# Fitting an antibody to an Imm32 family immunity protein

How do you bind a surface where greasy side chains and charged ones sit side by side? That was the problem posed by our target, an Imm32 family immunity protein from Actinomycetes. Its site mixed aromatic rings, which favor burial, with carboxylates, which are costly to take out of water without a polar partner. Every structure and binding outcome I describe was computed, not measured.

The target sequence: MKVLRGTEYRELEISGSRAELQALGQALQSGEGQIDVPKDPNPEPYDSSLSRIDFRVTSGKITMSTTGETLKIQGAQEFFAVLADHIESFGAEADLDSHIHIDYFPGHDYLTEGSESLVLCFDKATQAAPDESRTA

The starting antibody Fv: VH: QVQLQQPGAELVKPGASVKLSCKASGYRFAHYSMNWVKQRPGQGLEWIGNINIPDGEANYNEKFKRKATLTVDTSSSTAYMQLSSLTSDDSAVYYCVRIYSGYLYRWYWGQGTLVTVSA VL: DIVMTQAAPSVSVTPGESVSISCRSSKSLLNSHGNNRLYWFLQRPGQSPQLLIYRASDRASGVPDRFSGSGSGTAFTLRISRVEAEDVGVYYCLQNLELPFTFGAGTKLELK

Computed backbone of the complex, before any changes:
């Protein structure tokens, strides 16, 4: 599982296998924790690869931000539950060539205006392999 | 999967009120906002407002602030919009809409309720 | 409120050819993350609206690649190539940069 970041527009990409994205969603349910991730030496088209995700229960809607090589996620427990559900469902059910955008808009269910944006997708190895979740 | 069920039609008299329902299924109702949209014949689409169910806050288009009241019943997974002091200008199709920014990036629309205001 | 203008109330196209539908906004729809808060919907006769394009240029799930969105800021275009009979309906643009969310008046696509 990798976390890439583009600085100009403060956009994040998280990519992984089905199992890794489901595990991320499950971990975010509690709102407290940390996950180490490997750095990608070739982060293009993004300009950096992060090494850690930290998440912490605070108040209000979810804010995603970056400090050094760490993605920080914070907000109230009820909003972590919504974010976690989206990520877990994507990992379990999405087509391997699909992606989601978690971008702020006014009245967003769980995201603050100040948050970095997020794209979720499957990693290249997973996209190239047969989807075993659909094998009869 | 995700379904938003609305009654097909409501026939009401001028000056009365009507409470439109939108029953949701196939997702965690309490995690998402519900939006309402008006469509008059030949007039296109107008956003009425939304209610963010996790925090209970409603946002209204100023045009509808004295016309519409948005509520939810989380125990029945049902969103409501009450329209008050009905006039012929309120005759329209009213949609409930769930905006989903998840992996399919979809807007889930109910089938709409046709409100007819007539004596 | 942000005014959304679709100058053409209708467009006509020969089946199999291409058509473009324009939408302009009274204010730039580009947010601080560099994405345009602009959506395109198709409402076929007797149906609820269907999302085609989000973020000005991204196709929604299940939308054929003959639909494409372009533009930035205040001017946007929906292009439909190889138009088919199932593409008949009214196309609306929508902004969600600011409340209230506002739609264009719609552009009806007709076949010649």
């Amino acid at each position: 599982m990798k976390v890439l970041r583009g600085t100009e527009y403060r956009e994040l990409e998280i990519s992984g296998s089905r199992a890794e994205l489901q595990a991320l969603g499950q971990a975010l349910q509690s709102g407290e924790g940390q996950i180490d991730v490997p750095k990608d030496p070739n982060p293009e088209p993004y300009d950096s690869s992060l090494s850690r995700i930290d998440f912490r229960v605070t108040s209000g809607k979810i804010t995603m931000s970056t400090t050094g090589e760490t993605l920080k996620i914070q907000g109230a427990q009820e909003f972590f539950a919504v974010l976690a559900d989206h990520i877990e469902s994507f990992g379990a059910e999405a087509d391997l060539d699909s992606h989601i955008h978690i971008d702020y808009f006014p009245g967003h269910d769980y995201l603050t205006e100040g948050s970095e944006s997020l794209v979720l997708c499957f990693d290249k190895a997973t996209q190239a392999a047969p989807d075993e979740s659909r094998t009869a | 999967q995700v379904q938003l069920q609305q009654p097909g039609a409501e026939l009401v008299k001028p000056g009365a009120s009507v409470k439109l329902s939108c029953k949701a299924s196939g997702y965690r109702f309490a995690h998402y906002s519900m939006n309402w949209v008006k469509q008059r014949p030949g007039q296109g689409l107008e956003w009425i407002g939304n209610i963010n169910i996790p925090d209970g806050e409603a946002n209204y288009n100023e045009k509808f602030k004295r016309k519409a009241t948005l509520t939810v019943d989380t125990s029945s997974s049902t969103a409501y919009m009450q329209l008050s002091s009905l006039t012929s200008d309120d005759s329209a199709v009213y949609y409930c809409v769930r905006i989903y920014s998840g992996y399919l990036y979809r807007w889930y629309w109910g089938q709409g309720t046709l409100v007819t205001v007539s004596a | 409120d942000i005014v959304m203008t679709q100058a053409a109330p209708s467009v006509s196209v020969t089946p199999g050819e291409s058509v473009s539908i324009s939408c302009r906004s009274s204010k730039s729809l580009l947010n601080s993350h560099g994405n345009n808060r602009l959506y395109w919907f198709l409402q076929r006769p007797g149906q609820s609206p269907q999302l085609l394009i989000y973020r000005a240029s991204d196709r929604a799930s299940g939308v054929p690649d003959r639909f494409s969105g372009s533009g930035s800021g205040t001017a946007f275009t929906l292009r439909i190539s190889r138009v088919e009979a199932e593409d008949v309906g009214v196309y609306y643009c929508l902004q969600n940069l600011e409340l209230p969310f506002t739609f264009g008046a719609g552009t009806k696509l007709e076949l010649k």

Numbering runs sequentially along each chain. I call binder residues heavy or light, and the rest belong to the target. At the start, the heavy chain lay against a helical face spanning F79 to E93. Both chains met the loop from D103 to D109, and light CDR-L1 reached Y9, R10 and S115.

## Heavy I99T/light G34M

With heavy I99T/light G34M, the predicted verdict for binding was essentially no change. In CDR-H3, the smaller, more polar threonine gave up most of isoleucine's contact with F105. In CDR-L1, methionine settled against Y9, which glycine had only grazed. Loss and gain may have cancelled, and the starting design remained the running best.

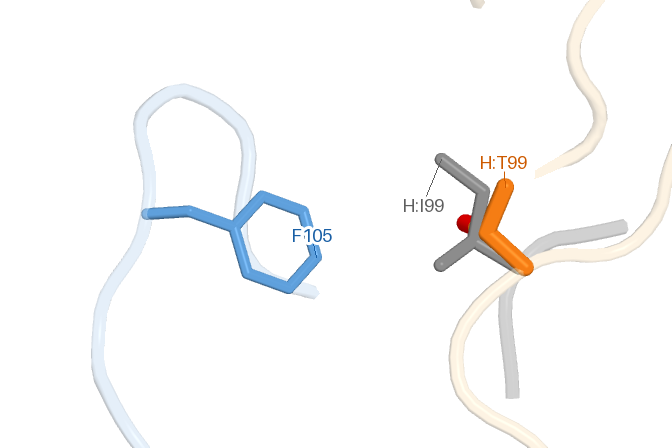
Heavy I99T beside target F105, with the old side chain gray, the new one orange and target residues blue. The close-ups each come from a single predicted structure, whose polar contacts are dashed; the description keeps to bonds found in a majority of the models.

## Heavy R28K/light H33N

The heavy R28K/light H33N mutant showed better predicted binding. In CDR-H1, lysine added a salt bridge to D85, where arginine had only packed. In CDR-L1, histidine had bonded to the Y9 and S115 backbones; asparagine kept the S115 bond and added others to R10 and D103. An amide both donates and accepts hydrogen bonds, which suits such oppositely charged neighbors. Light R37 and light R55 lost their salt bridges to D103, yet this pair became the running best, with neither substitution separately credited.

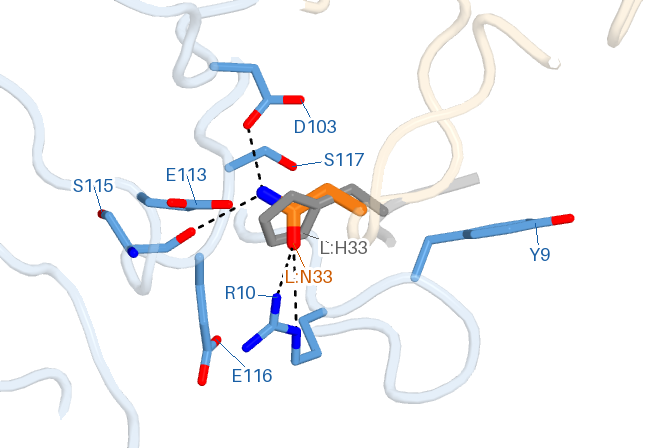
Light H33N among target Y9, R10, D103, S115 and S117.

## Light F101W

The light F101W mutant showed about the same modelled binding as the running best. Tryptophan preserved this CDR-L3 position's packing on F105 and P106 and added a hydrogen bond to the P106 backbone. However, light R37 left F105 and heavy Y32 lost a bond to D85, perhaps offsetting the gain. It was not kept.

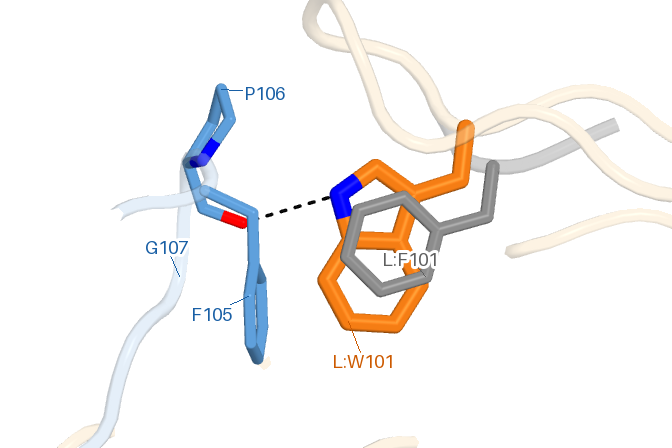
Light F101W beside target F105, P106 and G107.

## Heavy S33I/Y103F

In the model, heavy S33I/Y103F appeared to leave the binder worse at binding. Serine in CDR-H1 had held D109 through both side chain and backbone, whereas isoleucine merely packed on H108 and D109. In CDR-H3, phenylalanine kept tyrosine's contacts with F90, E93 and A94 but lost the bond to the E93 backbone. Either missing hydroxyl could have mattered, and the pair was dropped.

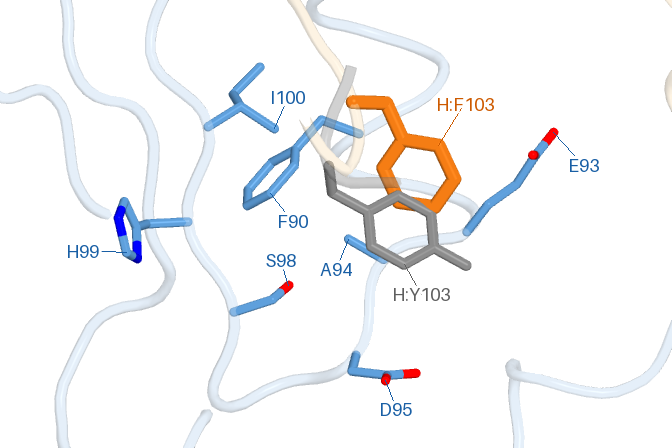
Heavy Y103F against target F90, E93 and A94.

## Heavy H31M/light N33Y

The heavy H31M/light N33Y form was predicted to grip the target less tightly. Methionine in CDR-H1 covered A81 and V82 much as histidine had. Tyrosine spread across Y104 and S115 to S117, but gave up asparagine's bonds to R10 and D103, and light N31 lost D103 too. I suspect those polar losses, although two simultaneous substitutions left the cause open. The running best stood.

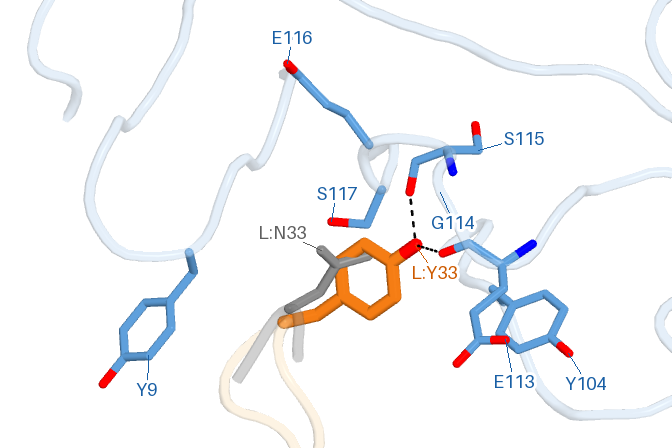
Light N33Y near target Y104, E113, S115, E116 and S117.

## Heavy D55W/light N96E

When heavy D55W/light N96E was introduced, the computed verdict was impaired binding. Tryptophan in CDR-H2 added E78 to aspartate's contact with F79, but neighboring heavy P54 lost its own hold on F79. In CDR-L3, glutamate packed on F105 as asparagine had, now placing a charge against a nonpolar ring. Crowding or the cost of burying that charge could explain it. Neither was kept.

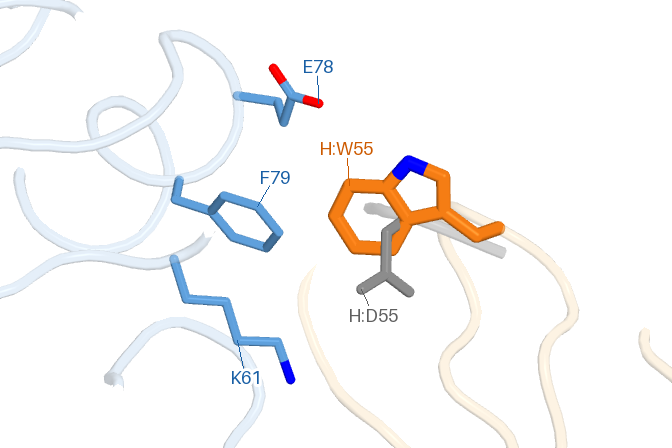
Heavy D55W beside target K61, E78 and F79.

## Light L97Y/F101W

The light L97Y/F101W mutant showed better predicted binding and became the running best. Tryptophan again packed on F105 and bonded to the P106 backbone, while tyrosine, like leucine before it, hardly reached P106. Elsewhere, light R55 regained its D103 salt bridge, and light N33 traded its R10 and D103 bonds for the Y9 backbone. Since light F101W alone had been neutral, the tyrosine apparently contributed, by itself or in partnership, perhaps by shaping CDR-L3.

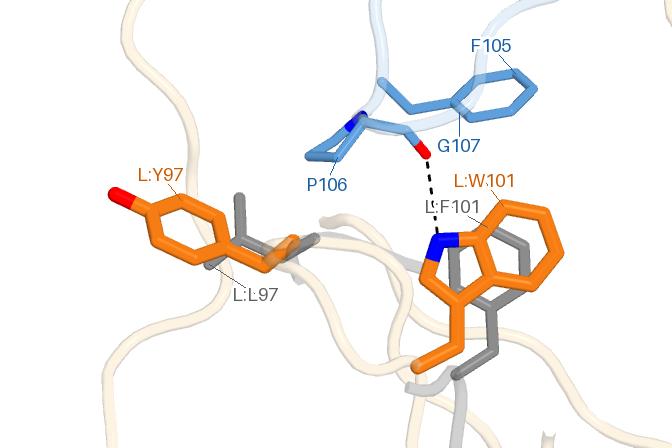
Light F101W and light L97Y beside target F105, P106 and G107.

## Light G34D

The light G34D mutant showed reduced binding in the prediction and was set aside. Aspartate packed on Y9, which glycine had barely reached, but light N33 lost its bond to the Y9 backbone. Methionine had been tolerated here in an earlier pair, so charge or shape seemed a likelier problem than simply having a side chain.

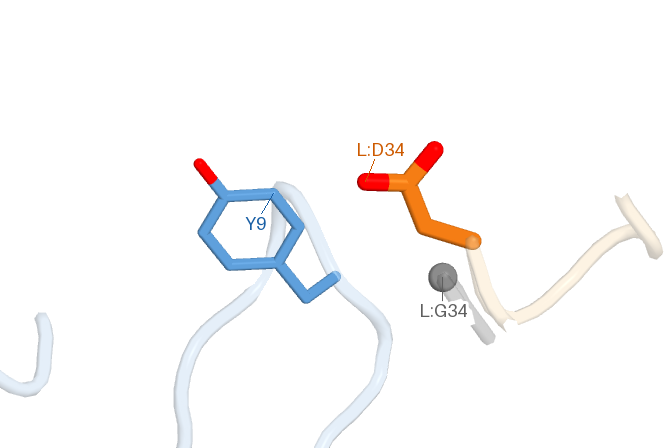
Light G34D next to target Y9.

## Heavy Y103N

Heavy Y103N appeared to leave the modelled binder worse at holding its target. Tyrosine had lain against F90 and A94 and bonded to the D95 backbone. Asparagine only brushed A94 and I100. I inferred that this largely nonpolar patch needed a ring's reach and surface, and the tyrosine stayed.

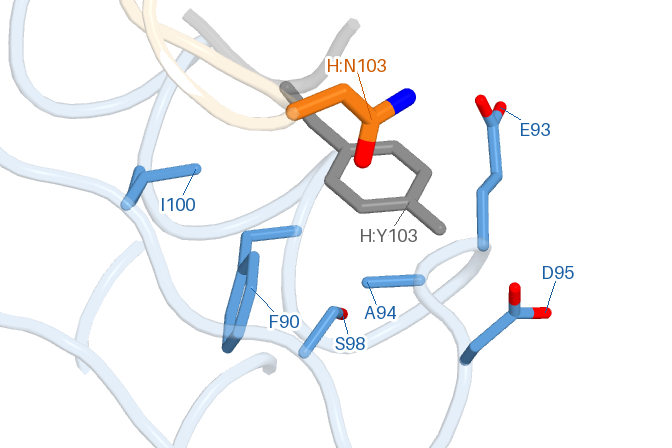
Heavy Y103N near target F90, A94, D95 and I100.

## Light R37F/Y39H

The light R37F/Y39H form was predicted to grip far less tightly and was discarded. In CDR-L1, phenylalanine extended arginine's F105 contact to Y104 and P106, but removed a positive charge near D103. Neither tyrosine nor histidine at light 39 touched the target steadily, so any effect there was probably indirect. Light S32 and light N33 also lost their bonds to R10 and the Y9 backbone, suggesting a disturbed loop.

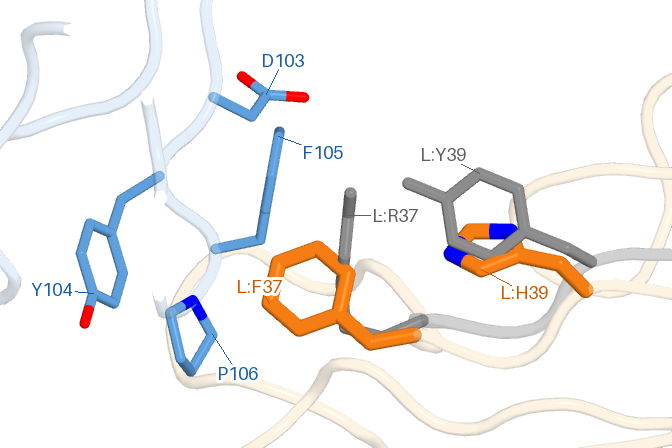
Light R37F and light Y39H with target D103, Y104, F105 and P106.

## Light N33Y

With light N33Y on its own, the predicted verdict was impaired binding. Asparagine had bonded to the Y9 backbone and packed on S117. Tyrosine instead touched R10, Y104 and E116 and bonded to the E113 and S115 backbones. So more contact did not help, and the compact amide, which stayed, presumably fitted this polar corner better.

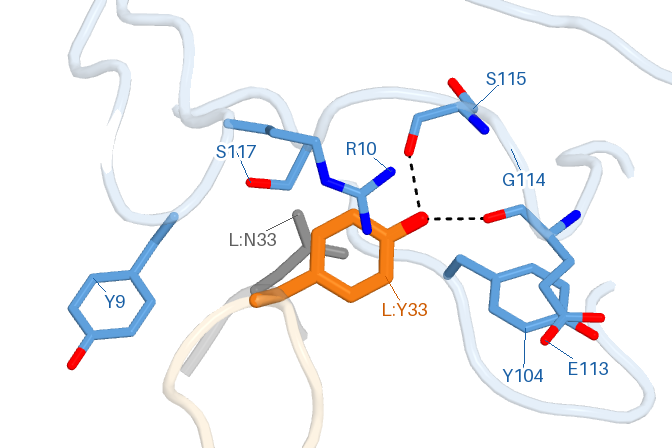
Light N33Y among target Y9, R10, Y104, E113 and S115.

## Light S32W

The light S32W mutant showed much poorer computed binding and was dropped. This CDR-L1 serine had hydrogen-bonded to R10. Tryptophan replaced that bond with packing on Y9 and R10, while light N33 lost its Y9 bond and its packing on S117. The bulky ring probably pushed the loop out of place.

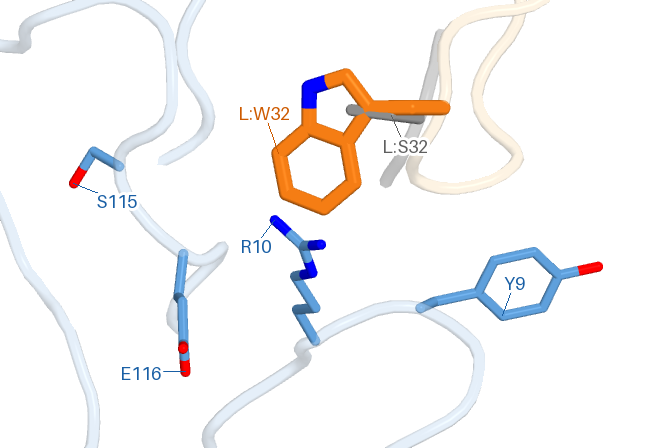
Light S32W beside target Y9 and R10.

## Heavy S101E

The heavy S101E mutant showed greatly improved predicted binding and became the running best. In CDR-H3, serine had skimmed H86, I100, H101 and H108, and glutamate just skimmed H86 and F105, so its own contacts did not explain the gain. Around it, heavy Y103 gained packing on S89, heavy Y105 on I100, and heavy N50 bonded to the G107 backbone, though other polar links disappeared. A reseated loop, or attraction to nearby target histidines, was possible but unproven.

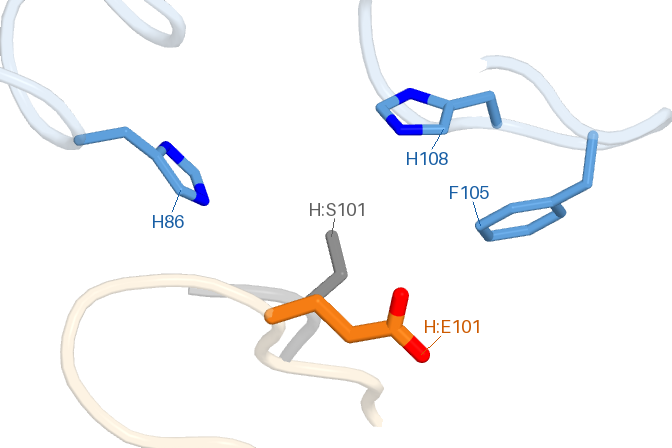
Heavy S101E near target H86, F105 and H108.

## Light L99Y

In the model, light L99Y left the binder hardly better or worse at binding. Tyrosine kept this CDR-L3 leucine's packing on P106 and added a bond to the G107 backbone, just as heavy N50 lost its own bond there. That looked like one partner replacing another, and the leucine stayed.

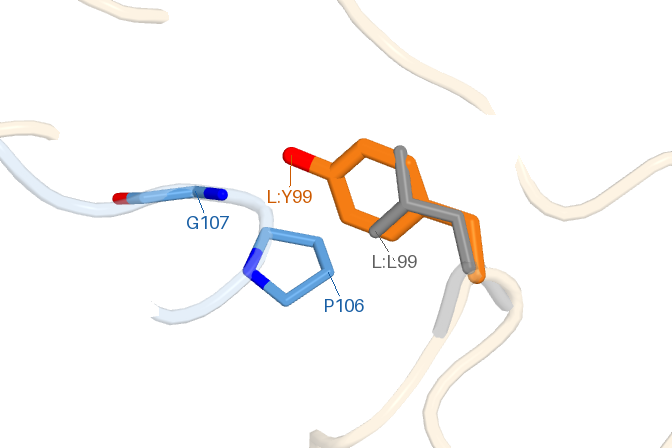
Light L99Y beside target P106 and G107.

## Heavy Y100T/light R55H

The heavy Y100T/light R55H form was expected to grip far less tightly. Threonine in CDR-H3 all but lost tyrosine's contact with H86. In CDR-L2, histidine still packed on H101 but lacked arginine's hydrogen bond to it, and heavy Y105 also let go of I100 and H101. Both replacements may have been too short to reach properly, and neither was kept.

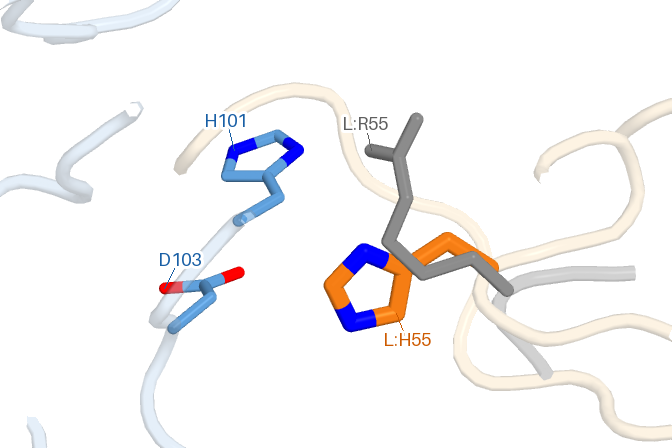
Light R55H near target H101 and D103.

## Heavy N50F/G102F

When heavy N50F/G102F was introduced, the predicted verdict was severely impaired binding. In CDR-H2, phenylalanine exchanged asparagine's bond to the G107 backbone for simple packing. In CDR-H3, a ring pressed on H86 and I102 where glycine had hardly touched the target, and heavy Y100 lost H86. Crowding, the missing bond or both could have been responsible, and the running best held.

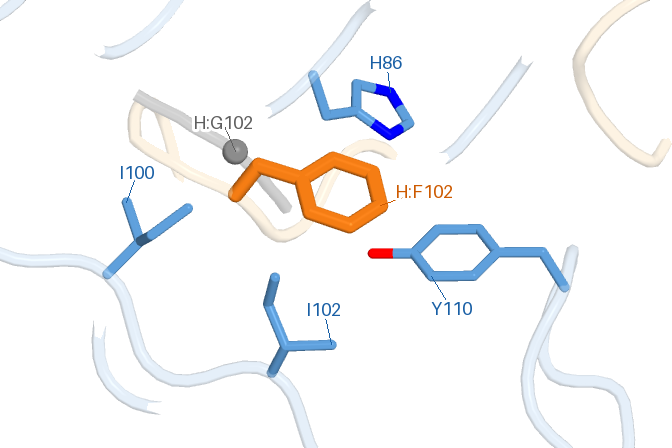
Heavy G102F among target H86, I100, I102 and Y110.

## The design and its lessons

The best design overall carried heavy R28K/S101E and light H33N/L97Y/F101W. It had a confidently modelled interface and far better predicted binding than the start.

Its sequence: VH: QVQLQQPGAELVKPGASVKLSCKASGYKFAHYSMNWVKQRPGQGLEWIGNINIPDGEANYNEKFKRKATLTVDTSSSTAYMQLSSLTSDDSAVYYCVRIYEGYLYRWYWGQGTLVTVSA VL: DIVMTQAAPSVSVTPGESVSISCRSSKSLLNSNGNNRLYWFLQRPGQSPQLLIYRASDRASGVPDRFSGSGSGTAFTLRISRVEAEDVGVYYCLQNYELPWTFGAGTKLELK

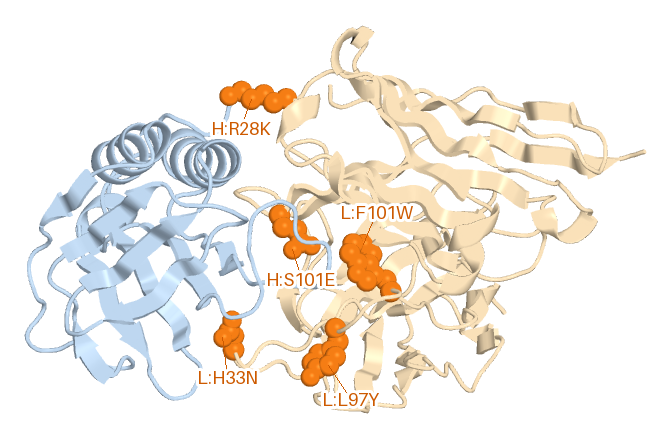
The whole final complex, with the target pale blue, the binder pale orange and side chains that differ from the start as orange spheres.

So what did this target want? On the helical face, the predictions favored an aromatic ring at heavy 103 over F90 and A94, in a design that also set heavy Y100 against H86 and heavy K28 against D85. They strongly favored glutamate over serine at heavy 101, for reasons the contacts left unclear.

Along the target's loop, the favored design combined packing with well-placed hydrogen bonds. Light R37, light L99 and light W101 covered F105 and P106, with light Y97 possibly in support. Heavy S33 and heavy N50 bonded to D109 and the G107 backbone, and light R55 reached the adjoining H101. Around R10 and D103, the predictions favored small polar side chains: light N31, light S32, light N33 and light N35.

They argued against large rings at light 32 and 33, aspartate at light 34, and shrinking heavy 103 to asparagine. Less certainly, since the evidence came from pairs, they discouraged replacing the other hydrogen-bonding anchors or filling the space at heavy G102. Extra bulk often added contacts without improving predicted binding, especially when it cost a hydrogen bond.